Researcher: The target is a 2Fe-2S iron-sulfur cluster-binding protein from Hyphomicrobiales.

Target sequence: MSISSVSSRRRRSIDPDTKPFTLSLARSGAEIQVRAGQTMLAALQEGGIDIATSCCGGICGACKVGWIEGKPVHRDRILSPYERERYLMVCVAGSDAERLVLDL

Starting nanobody, numbered sequentially along the chain: QVQLQESGGGLVQAGGSLRLSCAASGSVNYDYRWGWYRQAPGKQRELVAVIRYRFTRYADSVKGRFTISRDNAKNTVYLQMDSLRPEDTAVYYCNADRPGRPEEDYWGQGTQVTVSS

In silico complex, binder last:
């Protein structure tokens, strides 16, 4: 592990706003890994979790999900600051913490 | 029909403690997300604490002083408030909602907490 990983060149496919993190689903007990550059929605769908979708752009509200623990990064355009304390849009939101607990 | 009833509010001196209770009737049960919110005069309502199963979250302003808990047998959620400060003065509201049913968003009528300096 003491390899020359100090490469100053990052691949463009890695979004600095999208780090890998774990989704813990409070109701089901499942854990789902969200890869760097992957949306929560995509990770949930890969994990077999059925999420209502419409626009997938954070505008229509169809992908609104409750959250419990974590530090979500909100990127939607429809939730009020009050609503963001209770909900996030899995199609566009990210996480500043290694773990995010969703109400699923 | 769901009813949420808060109790335990009142007047207390700074540094004191209060325990709020929220008892539910109707279909609200263990399978809901429960929370405590508060609203001071002239301010927006803010989250204080939320509990879903064994997971909890607290507003930064109350961490280490407030504790949310639930008693499934009594269908009741509590907020233990220790080391109270004048800025904790507000009407405290109990809330319950359910995943997959975003329209199911139930609120109590609120209980006043006043912390004198």
């Amino acid at each position: 592990m003491s390899i020359s990983s100090v490469s100053s060149r990052r691949r463009r496919s890695i979004d600095p706003d999208t780090k890998p993190f774990t989704l813990s689903l409070a109701r089901s007990g499942a854990e789902i890994q969200v890869r760097a550059g992957q949306t929560m929605l995509a990770a949930l769908q890969e994990g077999g979790i059925d999420i209502a979708t419409s626009c997938c752009g954070g505008i229509c509200g169809a992908c609104k999900v409750g959250w419990i623990e974590g530090k979500p990064v909100h990127r939607d355009r429809i939730l009020s600051p009050y609503e963001r304390e209770r909900y996030l849009m899995v199609c566009v939101a990210g996480s500043d913490a290694e773990r995010l607990v969703l109400d699923l | 029909q769901v009813q949420l009833q808060e109790s335990g509010g009142g007047l207390v001196q700074a540094g004191g403690s209060l325990r709020l209770s929220c008892a539910a009737s109707g279909s609200v049960n263990y399978d809901y997300r429960w929370g405590w919110y508060r609203q001071a005069p002239g301010k927006q309502r803010e989250l204080v604490a939320v509990i879903r199963y064994r997971f909890t979250r607290y507003a930064d302003s109350v961490k280490g002083r407030f504790t949310i808990s639930r008693d499934n047998a009594k269908n009741t959620v509590y907020l233990q408030m220790d080391s109270l400060r004048p800025e904790d003065t507000a009407v405290y509201y109990c809330n319950a909602d359910r995943p997959g049913r975003p329209e199911e968003d139930y609120w109590g009528q609120g209980t006043q907490v006043t912390v004198s300096s």

Modeller: All structures here are predicted, and the binding outcomes are computed from them rather than measured.

Researcher: Does the first candidate, Gly100 to Val in the binder's CDR3, enhance binding?

Modeller: No, predicted binding is essentially unaltered. Gly100 has no stable contact, and valine only grazes the target's Arg27 and Asp103. Binder Pro99 gains contact with target Gly66, while binder Arg33 loses its contacts with target Ile68 and Asp103. The parent sequence, the best design so far, stays as it is.

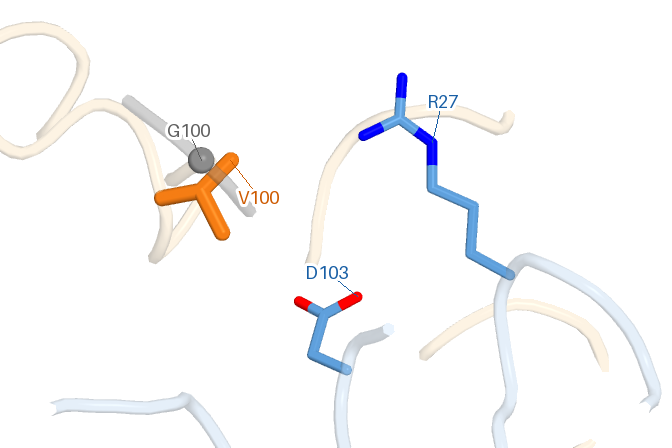
Gly100 to Val near target Arg27 and Asp103, with the old side chain gray, the new one orange and target residues blue. These views use one predicted model apiece and draw its polar contacts as dashes; the description keeps to bonds found in a majority of the models.

Researcher: Should I prioritize Val50 to Pro in CDR2?

Modeller: No, predicted binding falls. Val50 only brushes target Ile68, yet with proline there is no reliable model of the complex. Proline lacks a backbone NH and may distort the strand supporting this loop.

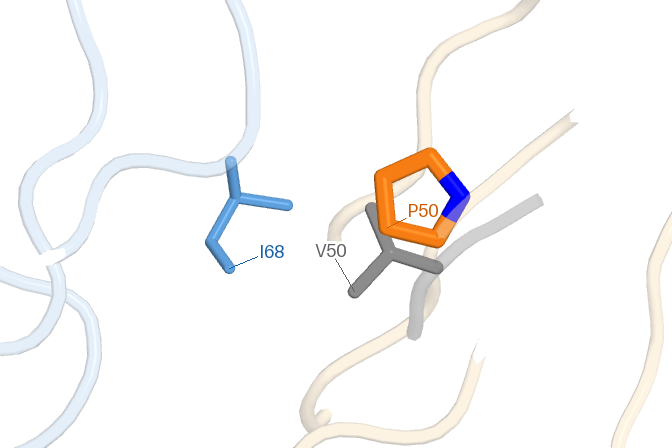
Val50 to Pro beside target Ile68.

Researcher: Summarise the consequence of Phe55 to His in CDR2 with Pro99 to Gly in CDR3.

Modeller: Enhanced binding is predicted, and both edits enter the parent sequence. Histidine keeps phenylalanine's packing against target Ala26, Ile68, Glu69 and Val101, and its polar ring adds a hydrogen bond to Glu69. Where proline rested on target Asp103, glycine's backbone hydrogen-bonds to that residue and to the backbone of target Gly66. Binder Arg33 loses its contacts with target Ile68 and Asp103. Either edit, or both, could account for the gain.

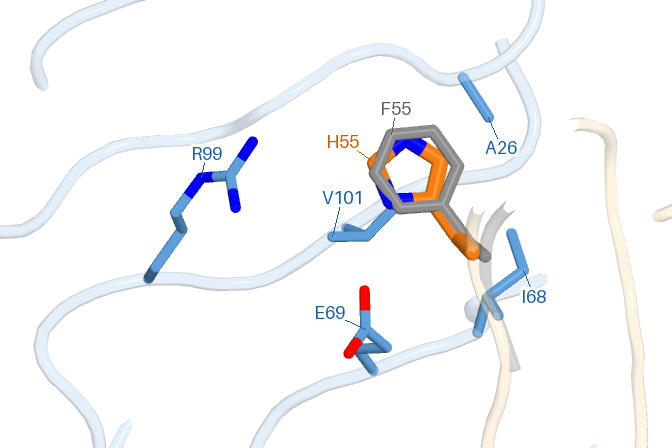
Phe55 to His among target Ala26, Ile68, Glu69, Arg99 and Val101.

Researcher: Is Asn95 to Thr, at the start of CDR3, an improvement on the parent sequence?

Modeller: No, it is predicted to be a large step backward. Asn95 hydrogen-bonds to target Arg86, and with threonine no binding arrangement is modelled with confidence. The shorter-reaching, branched side chain may be unable to replace the amide.

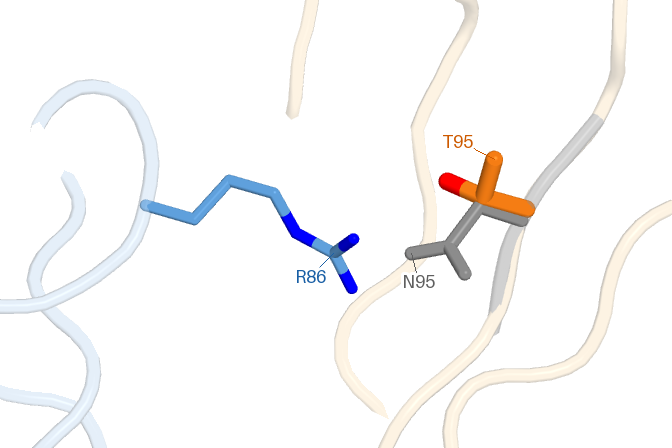
Asn95 to Thr beside target Arg86.

Researcher: What does Arg52 to Leu in CDR2 do to affinity?

Modeller: It raises predicted affinity greatly, and Leu52 is carried forward. Arginine forms a salt bridge with target Asp103 but sits close to the target's positively charged Arg27. Leucine keeps the packing on Ile68 and Asp103 and extends it to target Ala26 and Arg27. Binder Asp31 swaps its salt bridge with Arg27 for a backbone hydrogen bond. Relief from repulsion and better nonpolar packing probably outweigh the lost charge pairs.

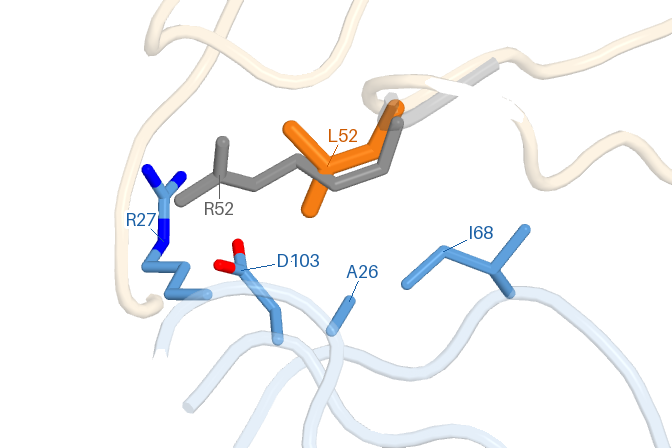
Arg52 to Leu among target Ala26, Arg27, Ile68 and Asp103.

Researcher: Is binding enhanced by His55 to Ile together with Gly99 to Arg?

Modeller: No, it is diminished in the prediction. Isoleucine still packs against target Ala26, Ile68 and Val101 but no longer against Glu69. Arginine lies against target Arg27, Asp103 and Leu104, giving up glycine's backbone hydrogen bond to Asp103 and bringing positive charge back toward Arg27. Either edit could be responsible.

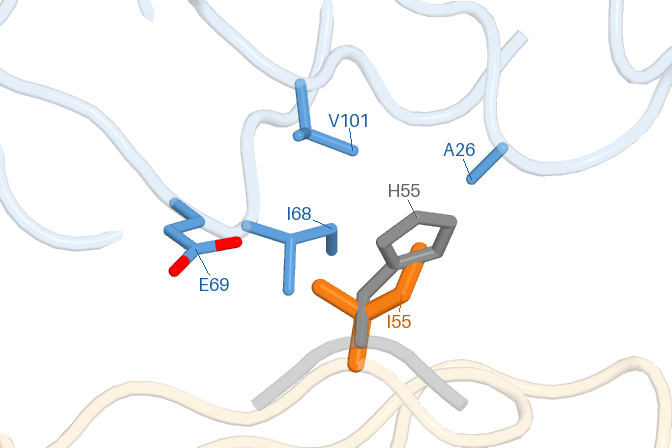
His55 to Ile among target Ala26, Ile68, Glu69 and Val101.

Researcher: Should I prioritize Gly100 to Val on the present parent sequence?

Modeller: Yes, predicted binding rises, and Val100 is kept. Glycine here only skims target Lys64 and Tyr87, whereas valine settles against both and against Val65. The same edit made no difference earlier, when it lay near target Arg27 and Asp103. The intervening edits, perhaps the flexible Gly99 especially, seem to let the loop present valine to a more suitable surface.

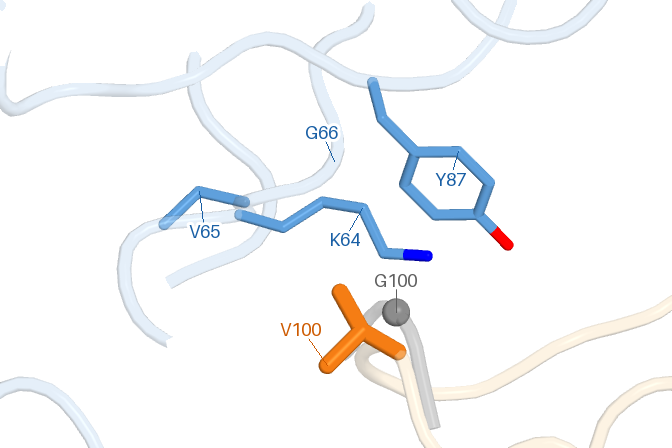
Gly100 to Val beside target Lys64, Val65, Gly66 and Tyr87.

Researcher: What is the consequence of Arg33 to Ala in CDR1 with Arg98 to Tyr in CDR3?

Modeller: Reduced binding is predicted. Tyrosine replaces a like-charge approach to target Arg27 with packing and a hydrogen bond, which looks favorable. But alanine cannot make Arg33's hydrogen bonds to the backbone of target Trp67 and Arg86, and binder Tyr37 and Asn95 lose their hold on Arg86 too. Those losses are the likelier cause, though this pair alone cannot settle it.

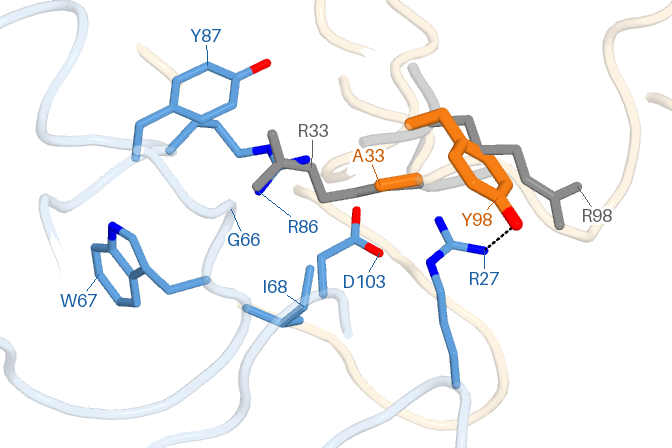
Arg33 to Ala and Arg98 to Tyr, with target Arg27, Trp67, Arg86 and neighboring residues.

Researcher: Does Tyr32 to Trp in CDR1, with Asp97 to Glu in CDR3, improve on the parent sequence?

Modeller: No, the prediction is a step backward. Either ring at 32 hardly reaches target Arg27, and glutamate keeps aspartate's salt bridge to target Arg86 and hydrogen bond to Tyr87. Nearby, binder Tyr37 and Asn95 lose their hydrogen bonds to Arg86, and binder Arg33 trades its bond to the target's Trp67 backbone for a salt bridge with Asp103. The larger side chains may unsettle this network.

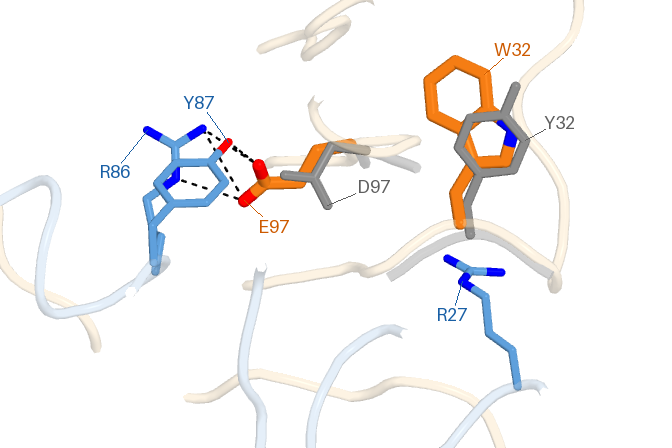
Tyr32 to Trp and Asp97 to Glu, with target Arg27, Arg86 and Tyr87.

Researcher: What does Arg101 to Asp in CDR3 do to affinity?

Modeller: It leaves predicted affinity about where it is, so Arg101 stays. Neither residue makes lasting contact with the target, which probably explains why reversing the charge matters so little. Binder Tyr37 loses its hydrogen bond to target Arg86 at no evident cost.

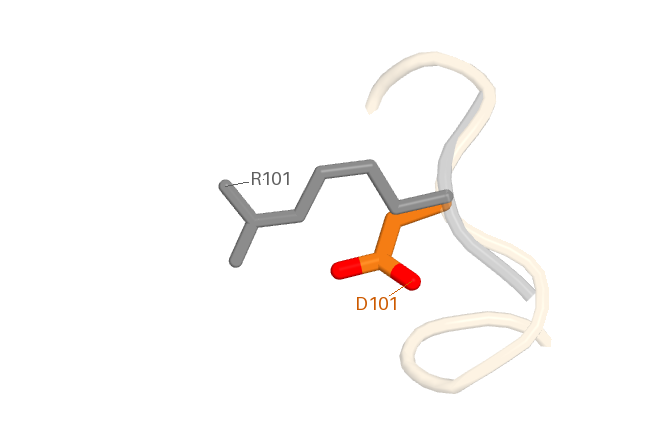
Arg101 to Asp, with no target residue close enough to be drawn.

Researcher: Do Leu52 to Tyr and Arg57 to Ser, both in CDR2, enhance binding?

Modeller: No, predicted binding is greatly diminished. Tyrosine hydrogen-bonds to target Arg27 and Asp103, and serine to Glu69. However, Arg57's packing on target Trp67 and Ile68 disappears, along with its bonds to the backbone of Ile68 and Glu85. The binder shifts, its Arg54 engaging the target backbone from Ala26 to Ser28 while its Asp31 and Arg33 lose their hydrogen bonds. The new bonds apparently cannot repay the lost anchors, though the edits' effects cannot be separated.

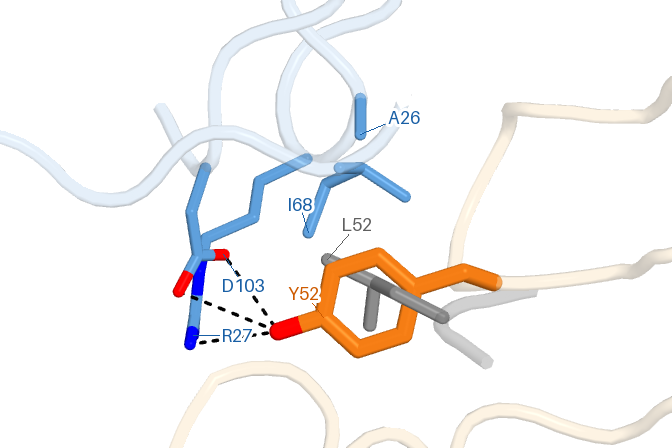
Leu52 to Tyr among target Ala26, Arg27, Ile68 and Asp103.

Researcher: Should I prioritize Asp31 to Tyr in CDR1?

Modeller: No, binding is expected to fall. The backbone hydrogen bond to target Arg27 survives, while target Glu85 gains a salt bridge with binder Arg57 and loses a hydrogen bond with binder Leu47. These contacts do not clearly explain the drop, but a negative charge near Arg27 may be useful.

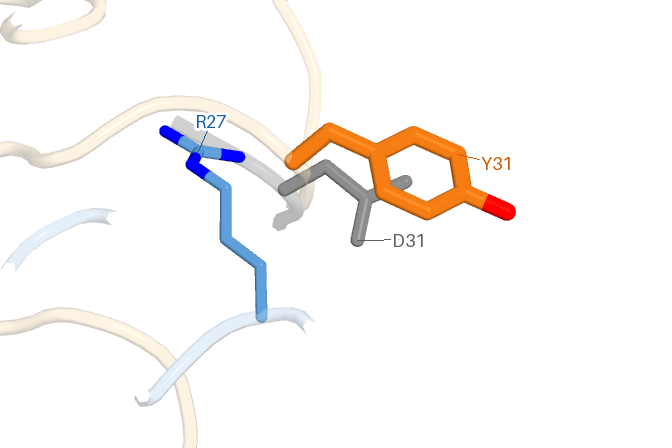
Asp31 to Tyr beside target Arg27.

Researcher: Summarise the effect of Arg98 to Gln with Val100 to Ser, both in CDR3.

Modeller: Reduced binding is predicted. Glutamine removes a positive charge near target Arg27 but makes only glancing contact, and binder Gly99 regains a backbone hydrogen bond to target Asp103. Small, polar serine gives up valine's packing on target Lys64, Val65 and Tyr87. That is the likelier cause, given valine's earlier benefit, though neither edit is isolated.

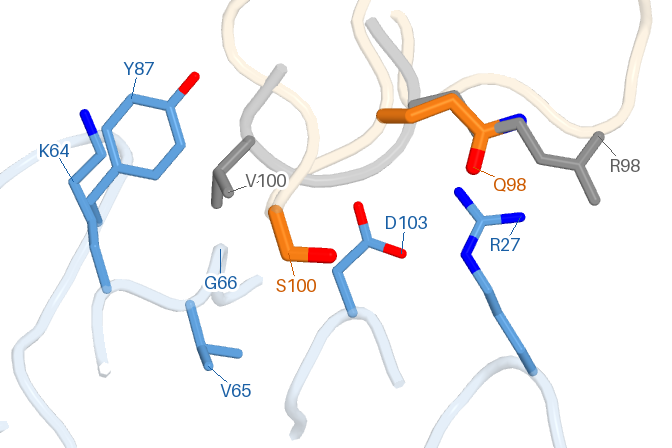
Arg98 to Gln and Val100 to Ser, with target Arg27, Lys64, Val65, Tyr87 and neighboring residues.

Researcher: Is Asp97 to Glu by itself an improvement?

Modeller: No, the prediction is roughly equal, and Asp97 stays. Glutamate keeps the links to target Arg86 and Tyr87 and adds packing on Tyr87. Binder Arg33 exchanges its bonds to the target backbone for a salt bridge with Asp103, and binder His55 loses its hydrogen bond to target Glu69. Either acid seems to serve, so the earlier paired loss probably involves Trp32, alone or in combination.

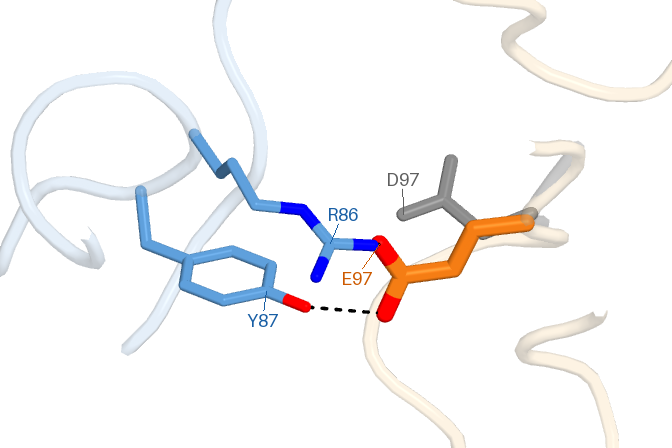
Asp97 to Glu beside target Arg86 and Tyr87.

Researcher: What does Gly99 to Met do to affinity?

Modeller: It reduces predicted affinity. Both residues make only slight contact with target Tyr87 and Asp103, so the contacts offer no explanation. Glycine may allow a loop shape that larger residues resist, which would also fit the proline and arginine designs.

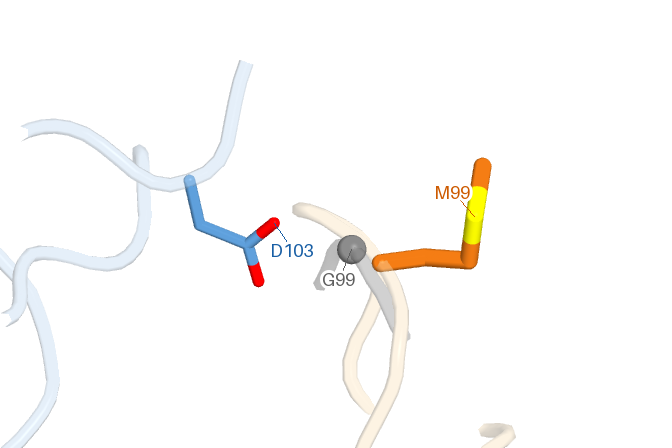
Gly99 to Met near target Asp103.

Researcher: Is binding enhanced by Arg33 to Ala alone?

Modeller: No, predicted binding drops sharply. The hydrogen bonds to the backbone of target Trp67 and Arg86 vanish, and binder Tyr37 and Asn95 again lose Arg86. New packing by binder Val50 on target Ile68 and Arg86 does not make up for it. Arg33 seems to organize this region despite lying near a like charge. The milder loss alongside Tyr98 hints that the tyrosine partly compensates.

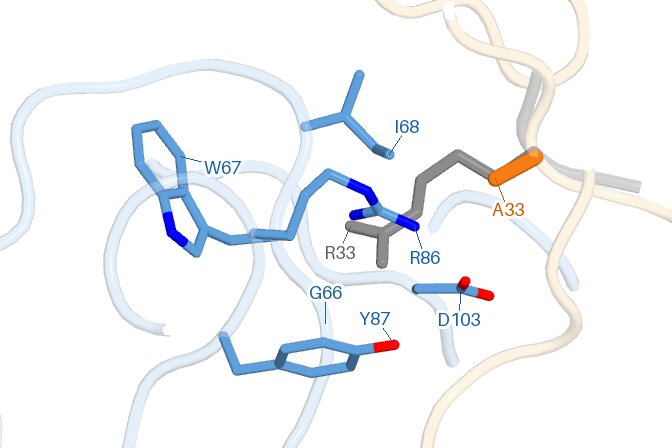
Arg33 to Ala, with target Gly66, Trp67, Ile68, Arg86, Tyr87 and Asp103.

Researcher: Should I prioritize Thr56 to Ser in CDR2?

Modeller: There is no particular reason to, as predicted binding is about the same. Both residues sit at the fringe of target Ile68 and Glu69, so threonine's methyl group probably contributes little.

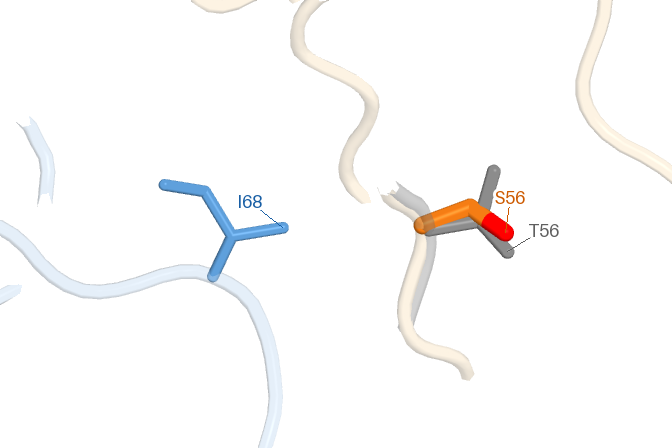
Thr56 to Ser near target Ile68.

Researcher: What is the consequence of Glu104 to Leu in CDR3?

Modeller: Predicted binding is essentially unaltered, and Glu104 stays. Neither side chain engages the target consistently, so the added nonpolar surface appears to have nothing to pack against.

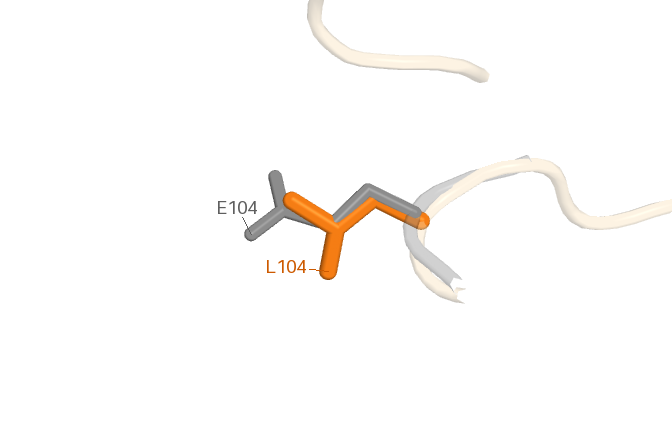
Glu104 to Leu, with no target residue close enough to be drawn.

Researcher: Which design is best overall?

Modeller: The one carrying Arg52 to Leu, Phe55 to His, Pro99 to Gly and Gly100 to Val. Its interface is modelled with confidence, and its predicted binding is far better than the starting design's.

Final sequence: QVQLQESGGGLVQAGGSLRLSCAASGSVNYDYRWGWYRQAPGKQRELVAVILYRHTRYADSVKGRFTISRDNAKNTVYLQMDSLRPEDTAVYYCNADRGVRPEEDYWGQGTQVTVSS

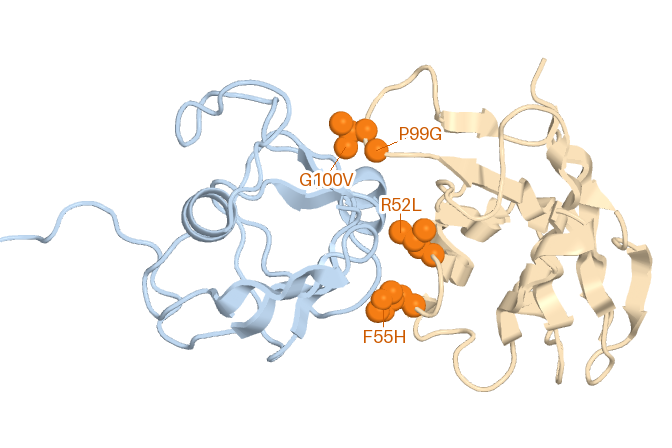
The final complex, with the target pale blue, the binder pale orange and the side chains that differ from the start as orange spheres.

Researcher: What does this target want from a binder?

Modeller: The predictions favor a polar network around target Arg86, built from binder Asn95, Tyr37, Asp105 and an acid at 97, with Arg33 reaching the target backbone. Binder Arg57 appears to anchor the neighboring Trp67 and Ile68, while framework Tyr37, Arg45 and Trp107 cover target Tyr82.

They also favor leucine at 52 against target Ala26, Arg27 and Ile68, a ring such as histidine at 55 beside Glu69, and aspartate at 31 near Arg27. In CDR3, they prefer glycine at 99 followed by valine, which packs on target Lys64, Val65 and Tyr87.

They argue against removing binder Arg33 or Asn95, and against proline at 50, positive charge at 52 or bulk at 99. The edits at 56, 101 and 104, which have little or no target contact, offer no predicted gain.